The target is the cell wall synthesis protein Wag31, from Mycobacteriales.

Here is its sequence: MSKWSAIWGRPKNQPASASPGRPVGHLSAGDIDNVAFAKPPIGQRGYNMDEVDSFLAVVAGRFRDDPNAAGIAPADIRNVAFSKPPLGQRGYNEDEVDAFLELCAAELGRRLQEG

And here is the minibinder we start from: SLFLFSLSMAIVRKYKERAREALAREGPAAAPEILERALRGAVRELRRALRELGADPETIRVHVAAVLVAFPRLPRRYLSEEEVREIYRRVLQ

Here is the predicted structure of the unmutated complex.
């Protein structure tokens, strides 16, 4: 379970927006394919980039699949763990990866509720 | 669109820098107050920016959540997870 799950447990059954032409804020599989992350801060190694990239490919695939098909769930995204990069390689900024994964989990949750 | 994610991370970087500077001035005993102040500023600025961009309430809520996830590296050094959750609860009320 995500260490931050209490923050994400706010009411989920809000009325759907009735605004037509509201394209802003919906994360797409293409967005997941194209995301870029900052370097880790000085003194931190960050997350292993190959592991993050591989996991994001799984998430993008899930976004493209039928919501009713078996696959990863929002909790899987929130609970993923990554190792440090190999020696001599830079990693991705952990906080940015964690924030982006929360966007992914929220959007997958929205899609699964619509299905 | 990745624009909202990029904006959110720019706001996070800004307020984390302010928090880091405040910790250097005020010391680690002030960490709860510094974290709460930084989070309130970041959330307020993010909500304003997303409203100006026309984001709907759910999109705003999700990006606020993402910003809050991006702050917690301070907790591992100075605050327990329970203390951080309580601060987040107060900020989100």
């Amino acid at each position: 379970m995500s260490k931050w799950s209490a923050i994400w447990g706010r009411p989920k059954n809000q009325p759907a927006s009735a605004s037509p032409g509201r394209p802003v804020g919906h994360l797409s599989a293409g967005d997941i394919d194209n995301v870029a992350f900052a370097k880790p801060p000085i003194g931190q190694r960050g997350y292993n980039m190959d592991e993050v990239d591989s996991f994001l490919a799984v998430v993008a695939g899930r976004f493209r699949d039928d919501p009713n098909a078996a696959g990863i769930a929002p909790a899987d995204i929130r609970n993923v763990a990554f190792s440090k990069p190999p020696l001599g390689q830079r990693g991705y900024n952990e906080d940015e990866v964690d924030a982006f994964l929360e966007l992914c989990a929220a959007e997958l949750g929205r899609r699964l509720q619509e299905g | 669109s990745l624009f909202l994610f990029s904006l959110s991370m720019a706001i996070v970087r800004k307020y984390k820098e302010r928090a880091r500077e405040a910790l250097a001035r005020e010391g680690p005993a002030a960490a709860p107050e510094i974290l709460e102040r930084a989070l309130r500023g970041a959330v307020r600025e993010l909500r304003r920016a997303l409203r100006e961009l026309g984001a709907d309430p759910e999109t705003i809520r999700v990006h606020v959540a993402a910003v809050l996830v991006a702050f917690p590296r301070l907790p591992r050094r100075y605050l327990s997870e329970e203390e951080v959750r309580e601060i987040y609860r107060r900020v989100l009320q």

Every structure and every effect on binding that follows is a computational prediction, not a measurement.

We begin with F5K+R85N. Bearing these swaps, the binder is predicted to bind far less strongly than the starting design. Its F5, on helix 1, nestles among target V35, F37, E96, A99, F100 and L103, while its R85, on helix 4, only grazes target A6. The variant cannot be placed reliably on the target, so we reason from the old contacts: a charged lysine probably fares badly in that largely hydrophobic pocket. The starting design remains the running best.

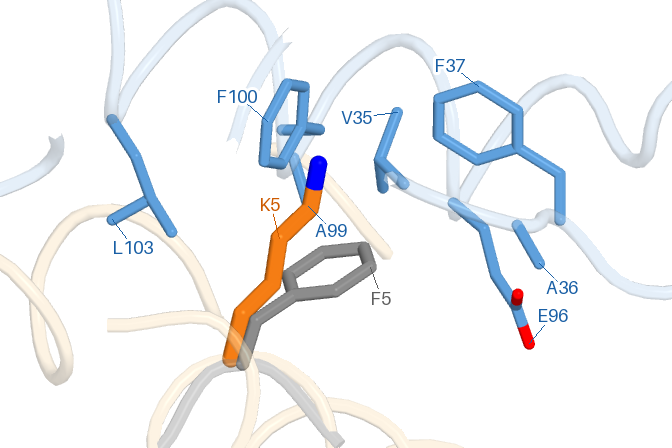
F5K is laid onto the earlier design's pose, with the old side chain gray, the new one orange, and target residues including V35, F37, F100 and L103 blue. Only one of the repeated predictions is pictured each time, with dashes for its possible hydrogen bonds; the description keeps to bonds found in a majority of the models.

The next trial is F5L+L92D. Carrying this pair, the binder is expected to attach far less firmly, and its position on the target is uncertain. Leucine is hydrophobic, but it is smaller than phenylalanine and lacks the flat ring, so it may fill the pocket poorly. Binder L92 has no lasting contact with the target, though an aspartate there could unsettle helix 4. We cannot separate the two effects.

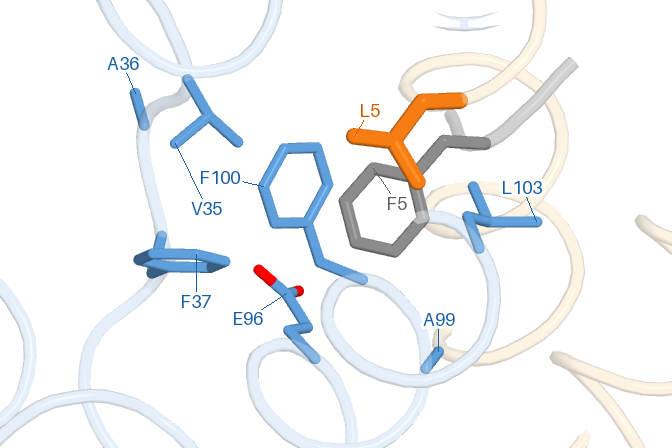
F5L is shown with target V35, F37, F100 and L103.

Upon S1Q+L2E, the complex is predicted to form far less readily. In the running best, binder S1 only brushes target H26 and D31, but binder L2 lies against target D31, N34, V35 and F100. No dependable structure emerges for the variant. A plausible reading is that glutamate takes away hydrophobic packing and brings a negative charge up to the target's acidic D31.

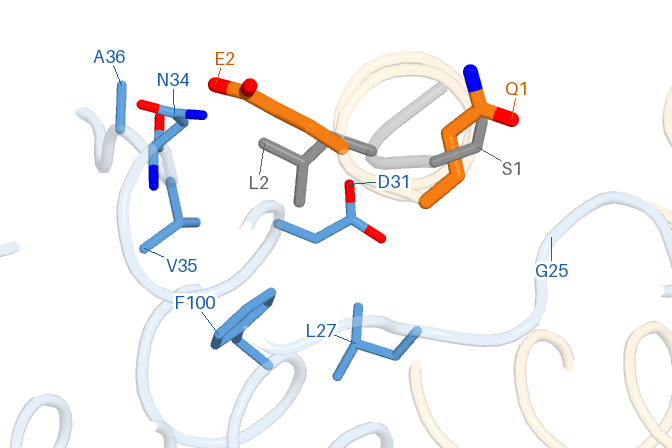
L2E and S1Q appear with target D31, N34, V35 and F100.

Due to M9V+K16R, the modelled interaction is severely undermined. Both swaps sit on binder helix 1, where M9 rests against target E96 and A99, and K16 forms a salt bridge with target D95. Valine is shorter than methionine and less comfortable in a helix, while arginine keeps lysine's charge in a different shape. Either could matter, and the new contacts are too uncertain to tell us.

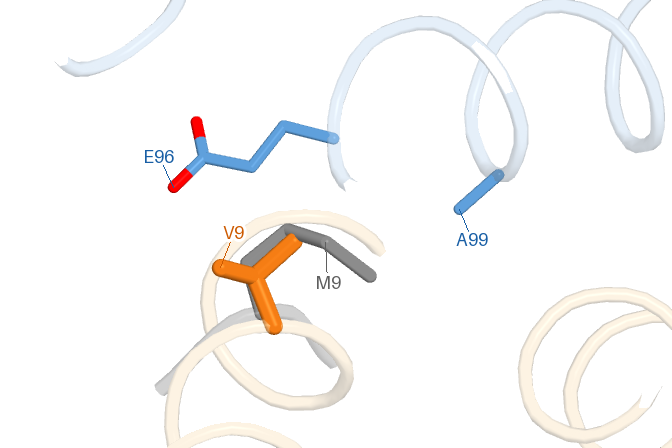
M9V is shown beside target E96 and A99.

For R61A+V69F, on helix 3, the prediction is impaired binding, with no clear placement of the binder. Its R61 has no regular partner on the target, whereas its V69 fits against target W8, D98 and E102. That makes the phenylalanine the likelier cause, perhaps because its ring is too bulky for a space that suits valine.

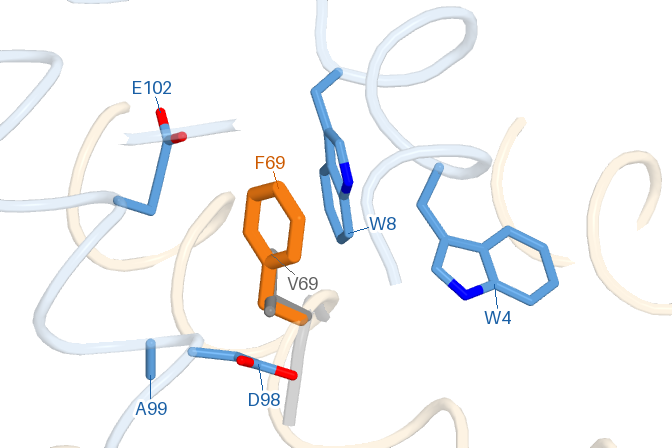
V69F is drawn with target W4, W8, D98, A99 and E102.

Once S1Y+M9A is in the sequence, predicted affinity is much lower. Tyrosine adds a large ring at the binder's tip, near target H26 and D31, and alanine removes most of the side chain that reaches target E96 and A99. We have no trustworthy view of the new complex, but this is another loss involving binder M9, which suggests that its reach matters.

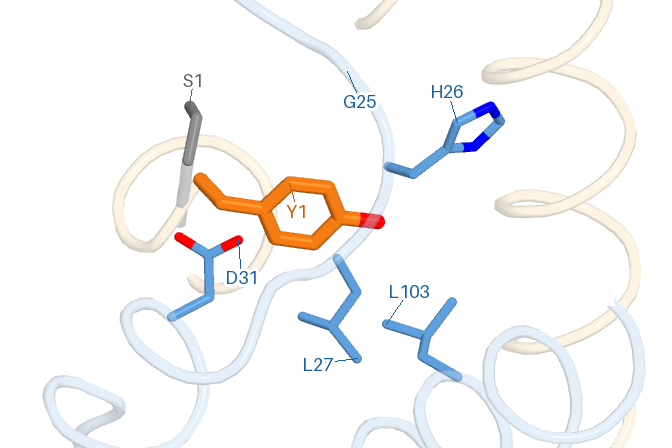
S1Y appears with target G25, H26, L27, D31 and L103.

Now take R61E+L68M. Bearing these swaps, the binder is predicted to bind with about the same strength. Binder position 61 makes no steady contact with either charge, and position 68 loses only a faint touch on target I7. Elsewhere, binder D56 now meets target P23, and binder T59 gains a hydrogen bond to target H26. These additions bring no clear benefit, so the running best stays as it is.

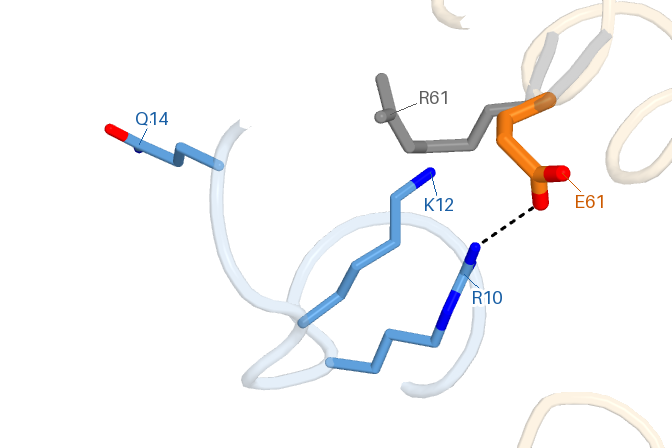
R61E is shown with target R10, K12 and Q14.

Carrying F5H+A65I, the binder is expected to attach much less firmly, and no convincing arrangement emerges. Binder A65 only skims target E102, though a larger isoleucine might crowd it. Histidine keeps a ring at binder position 5, but a smaller, more polar one. Lysine, leucine and histidine have now all accompanied large losses, so the pocket seems to want a large nonpolar ring, although none of them is tested alone.

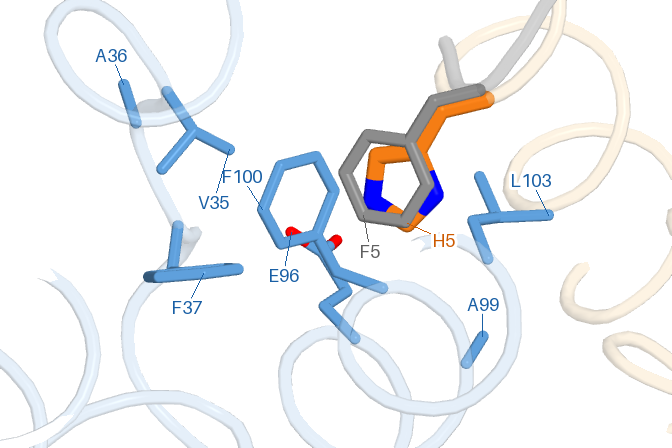
F5H is drawn among target V35, F37, F100 and L103.

Upon E58R+A66H, the complex is computed to form much less readily. In the running best, binder E58 pairs with target R110, and binder A66 sits close against target A99 and L103. The variant's geometry is unresolved, but both swaps offer an explanation: arginine would face a like charge, and histidine would need room where alanine has only a methyl group.

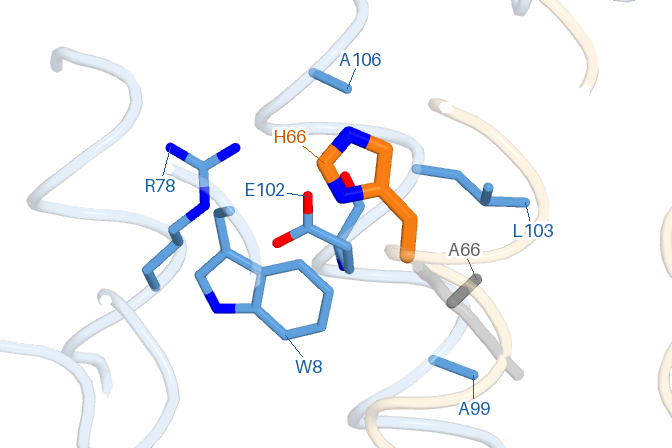
A66H is laid onto the earlier design's pose, with target A99, E102, L103 and A106.

Due to V69T+E81P, the predicted interaction is weakened, and the binder's placement is in doubt. Threonine has nearly the shape of valine, but it puts a hydroxyl where binder V69 offers a nonpolar surface to target W8, D98 and E102. Binder E81 makes no sustained contact, so any effect of the proline probably comes through the structure of helix 4.

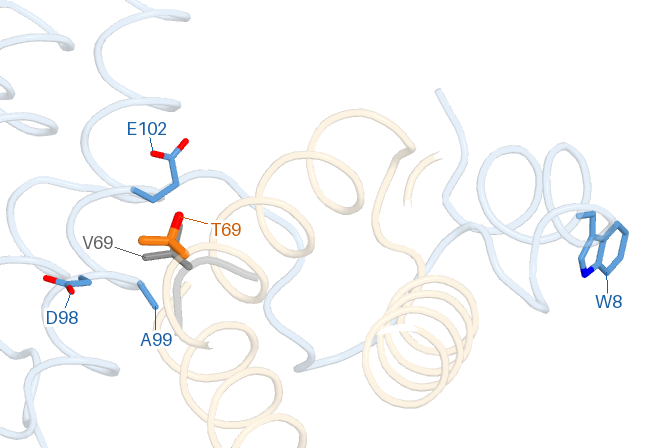
V69T is shown with target W8, D98, A99 and E102.

For R13G+R61H, the prediction is essentially unaltered binding. Glycine removes the salt bridge from binder R13 to target E96, while the new histidine leans on target P11. The binder also shifts, so that its L4 and T59 lose their contacts with target V24. The R13 bridge therefore looks dispensable, at least in this combination, though gains and losses may be cancelling. We keep the starting design.

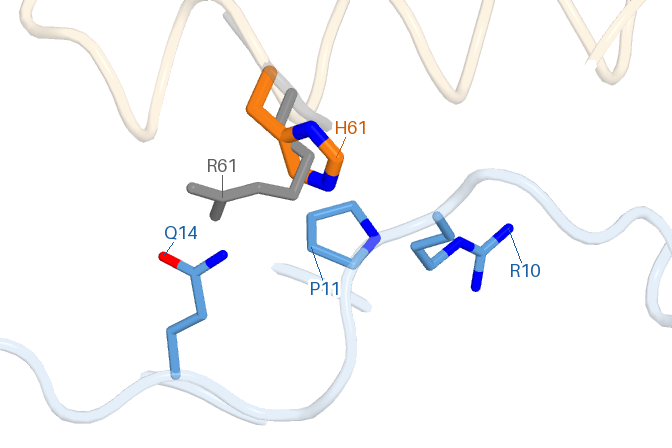
R61H appears with target R10, P11 and Q14.

Once M9L+Y88F is in the sequence, affinity is expected to be far lower, with no reliable structure for the complex. Both swaps are chemically modest. Binder Y88, which touches target I7, loses just its hydroxyl, and binder position 9 stays hydrophobic. Taken with the valine and alanine variants, this suggests that methionine's long, flexible, unbranched chain suits the surface at target E96 and A99, though the partner swaps may contribute.

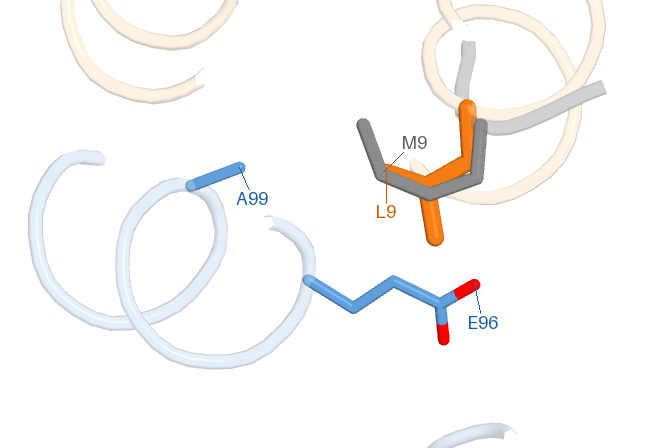
M9L is drawn beside target E96 and A99.

Bearing K16R+D56S, the binder is predicted to bind less strongly. Its D56 lies in a loop without a stable target contact, which points us toward the bridge from binder K16 to target D95. Arginine's broad, flat tip may fit there less well than lysine's compact amine. With the charge preserved and the new geometry uncertain, however, the contacts do not really explain the loss.

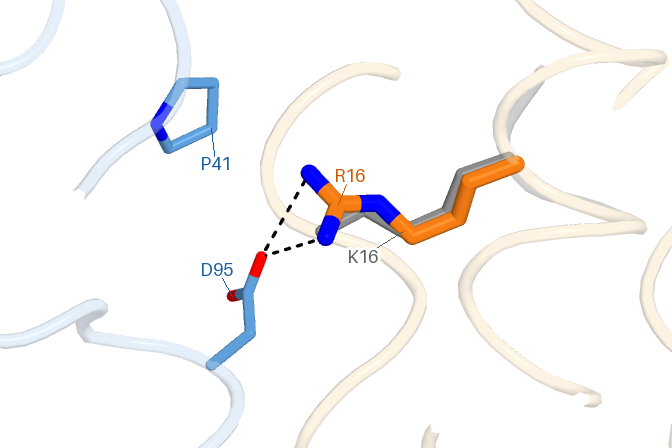
K16R is shown with target P41 and D95.

The next trial combines K16R+V69F. Carrying both, the binder is expected to attach far less firmly, and it finds no well-defined position. The swaps alter neighbouring parts of the interface, the bridge to target D95 and the packing against target W8, D98 and E102. Each has already appeared in a smaller loss with another partner, so their costs may be adding up.

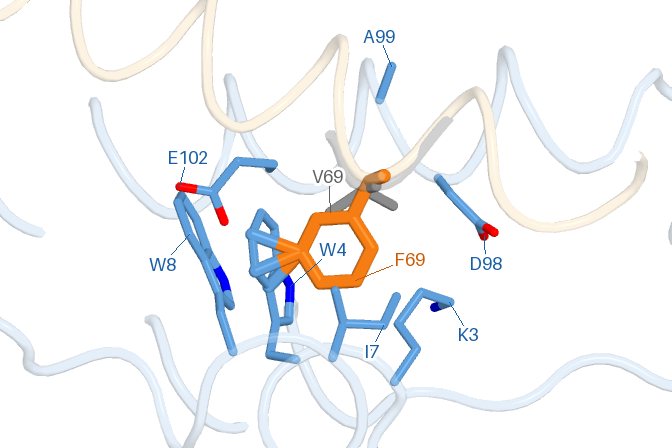
V69F appears with target residues including W4, I7, W8, D98 and E102.

Upon A55I+H63Y, the complex is predicted to form more readily. In the binder's loop, A55 hardly reaches target V24, whereas the larger isoleucine settles against it. On helix 3, tyrosine keeps histidine's contact with target L103, and also lies against target G25 and hydrogen-bonds to its backbone. The binder shifts: its L4 leaves target V24, and its T59 trades a hydrogen bond to the V24 backbone for one to target H26. The longer side chains seem to secure this target loop, though we cannot divide the credit. Both swaps carry forward in the new running best.

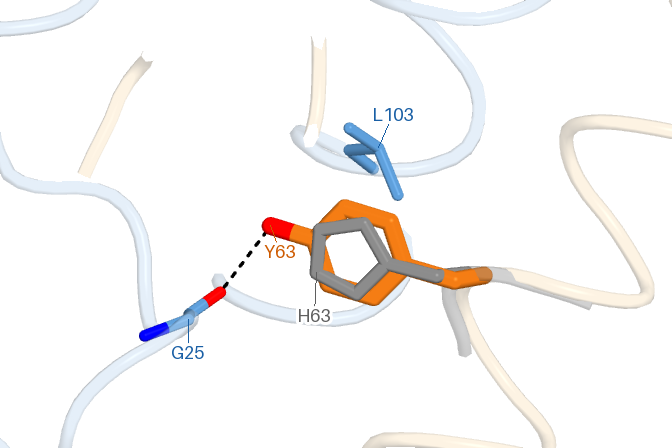
H63Y is shown with target G25 and L103.

Due to V69T+R73E, the modelled interaction is undermined relative to that new running best. Binder R73 forms salt bridges with target E94, D95 and D98 and a hydrogen bond to target Y47. Glutamate gives these up. It touches target P41 and makes a backbone hydrogen bond with target D95, but it also brings its negative charge close to that aspartate. Meanwhile, threonine at binder position 69 keeps target D98 and loses E102. The charge reversal is a likely cause, though threonine may share the cost, and neither swap is kept.

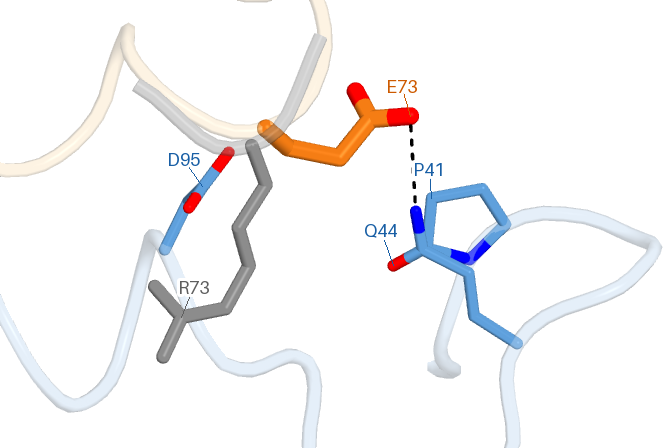
R73E is shown with the old binder laid onto the new pose, beside target P41, Q44 and D95.

For A10D+P72E, the prediction is greatly improved binding. Neither binder position, 10 on helix 1 or 72 on helix 3, holds a steady contact with the target before or after, so the contacts do not explain the gain. Replacing proline might steady helix 3, or the acids might balance the binder's many positive charges, but these are guesses, and neither swap is tested alone. Both join the running best.

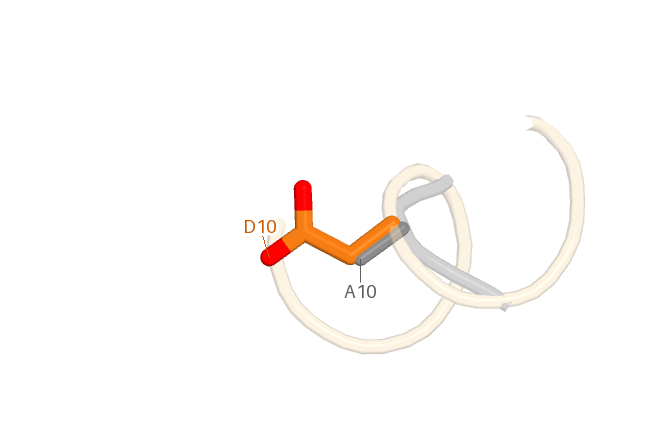
A10D is shown with no target residue close enough to be drawn.

The overall best design thus carries A10D+A55I+H63Y+P72E. It is predicted to bind far better than the starting design, and its interface is modelled with confidence.

Here is its sequence: SLFLFSLSMDIVRKYKERAREALAREGPAAAPEILERALRGAVRELRRALRELGIDPETIRVYVAAVLVAFERLPRRYLSEEEVREIYRRVLQ

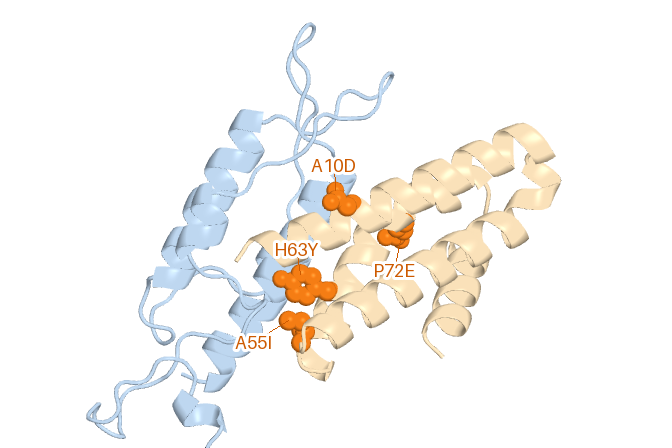
The whole final complex has the target in pale blue and the binder in pale orange, with side chains that differ from the start as orange spheres.

So what does Wag31 want from a binder? Remembering that the swaps always come in pairs, the predictions favor a hydrophobic face on binder helix 1: leucine at 2, phenylalanine at 5 in the pocket around target V35, F37, F100 and L103, and methionine at 9. On binder helix 3, they favor compact nonpolar side chains against the target's helix, with alanine at 66 and valine at 69.

Around that core, they favor complementary charges, with binder K16 facing target D95 and binder R73 facing target E94, D95 and D98. Toward the target's loop from V24 to H26, they favor binder I55 and Y63 together, supported by a hydrogen bond from binder T59. They also favor the binder's D10 and E72 as a pair, for reasons the contacts leave open, while binder positions 13, 61 and 68 appear more forgiving.

The changes to avoid in the binder, as far as these predictions go, are charged or smaller side chains on the hydrophobic face of helix 1, added bulk or polarity at 66 and 69, arginine in place of lysine at 16, and an acid at 73, where it would face the target's own negative charge.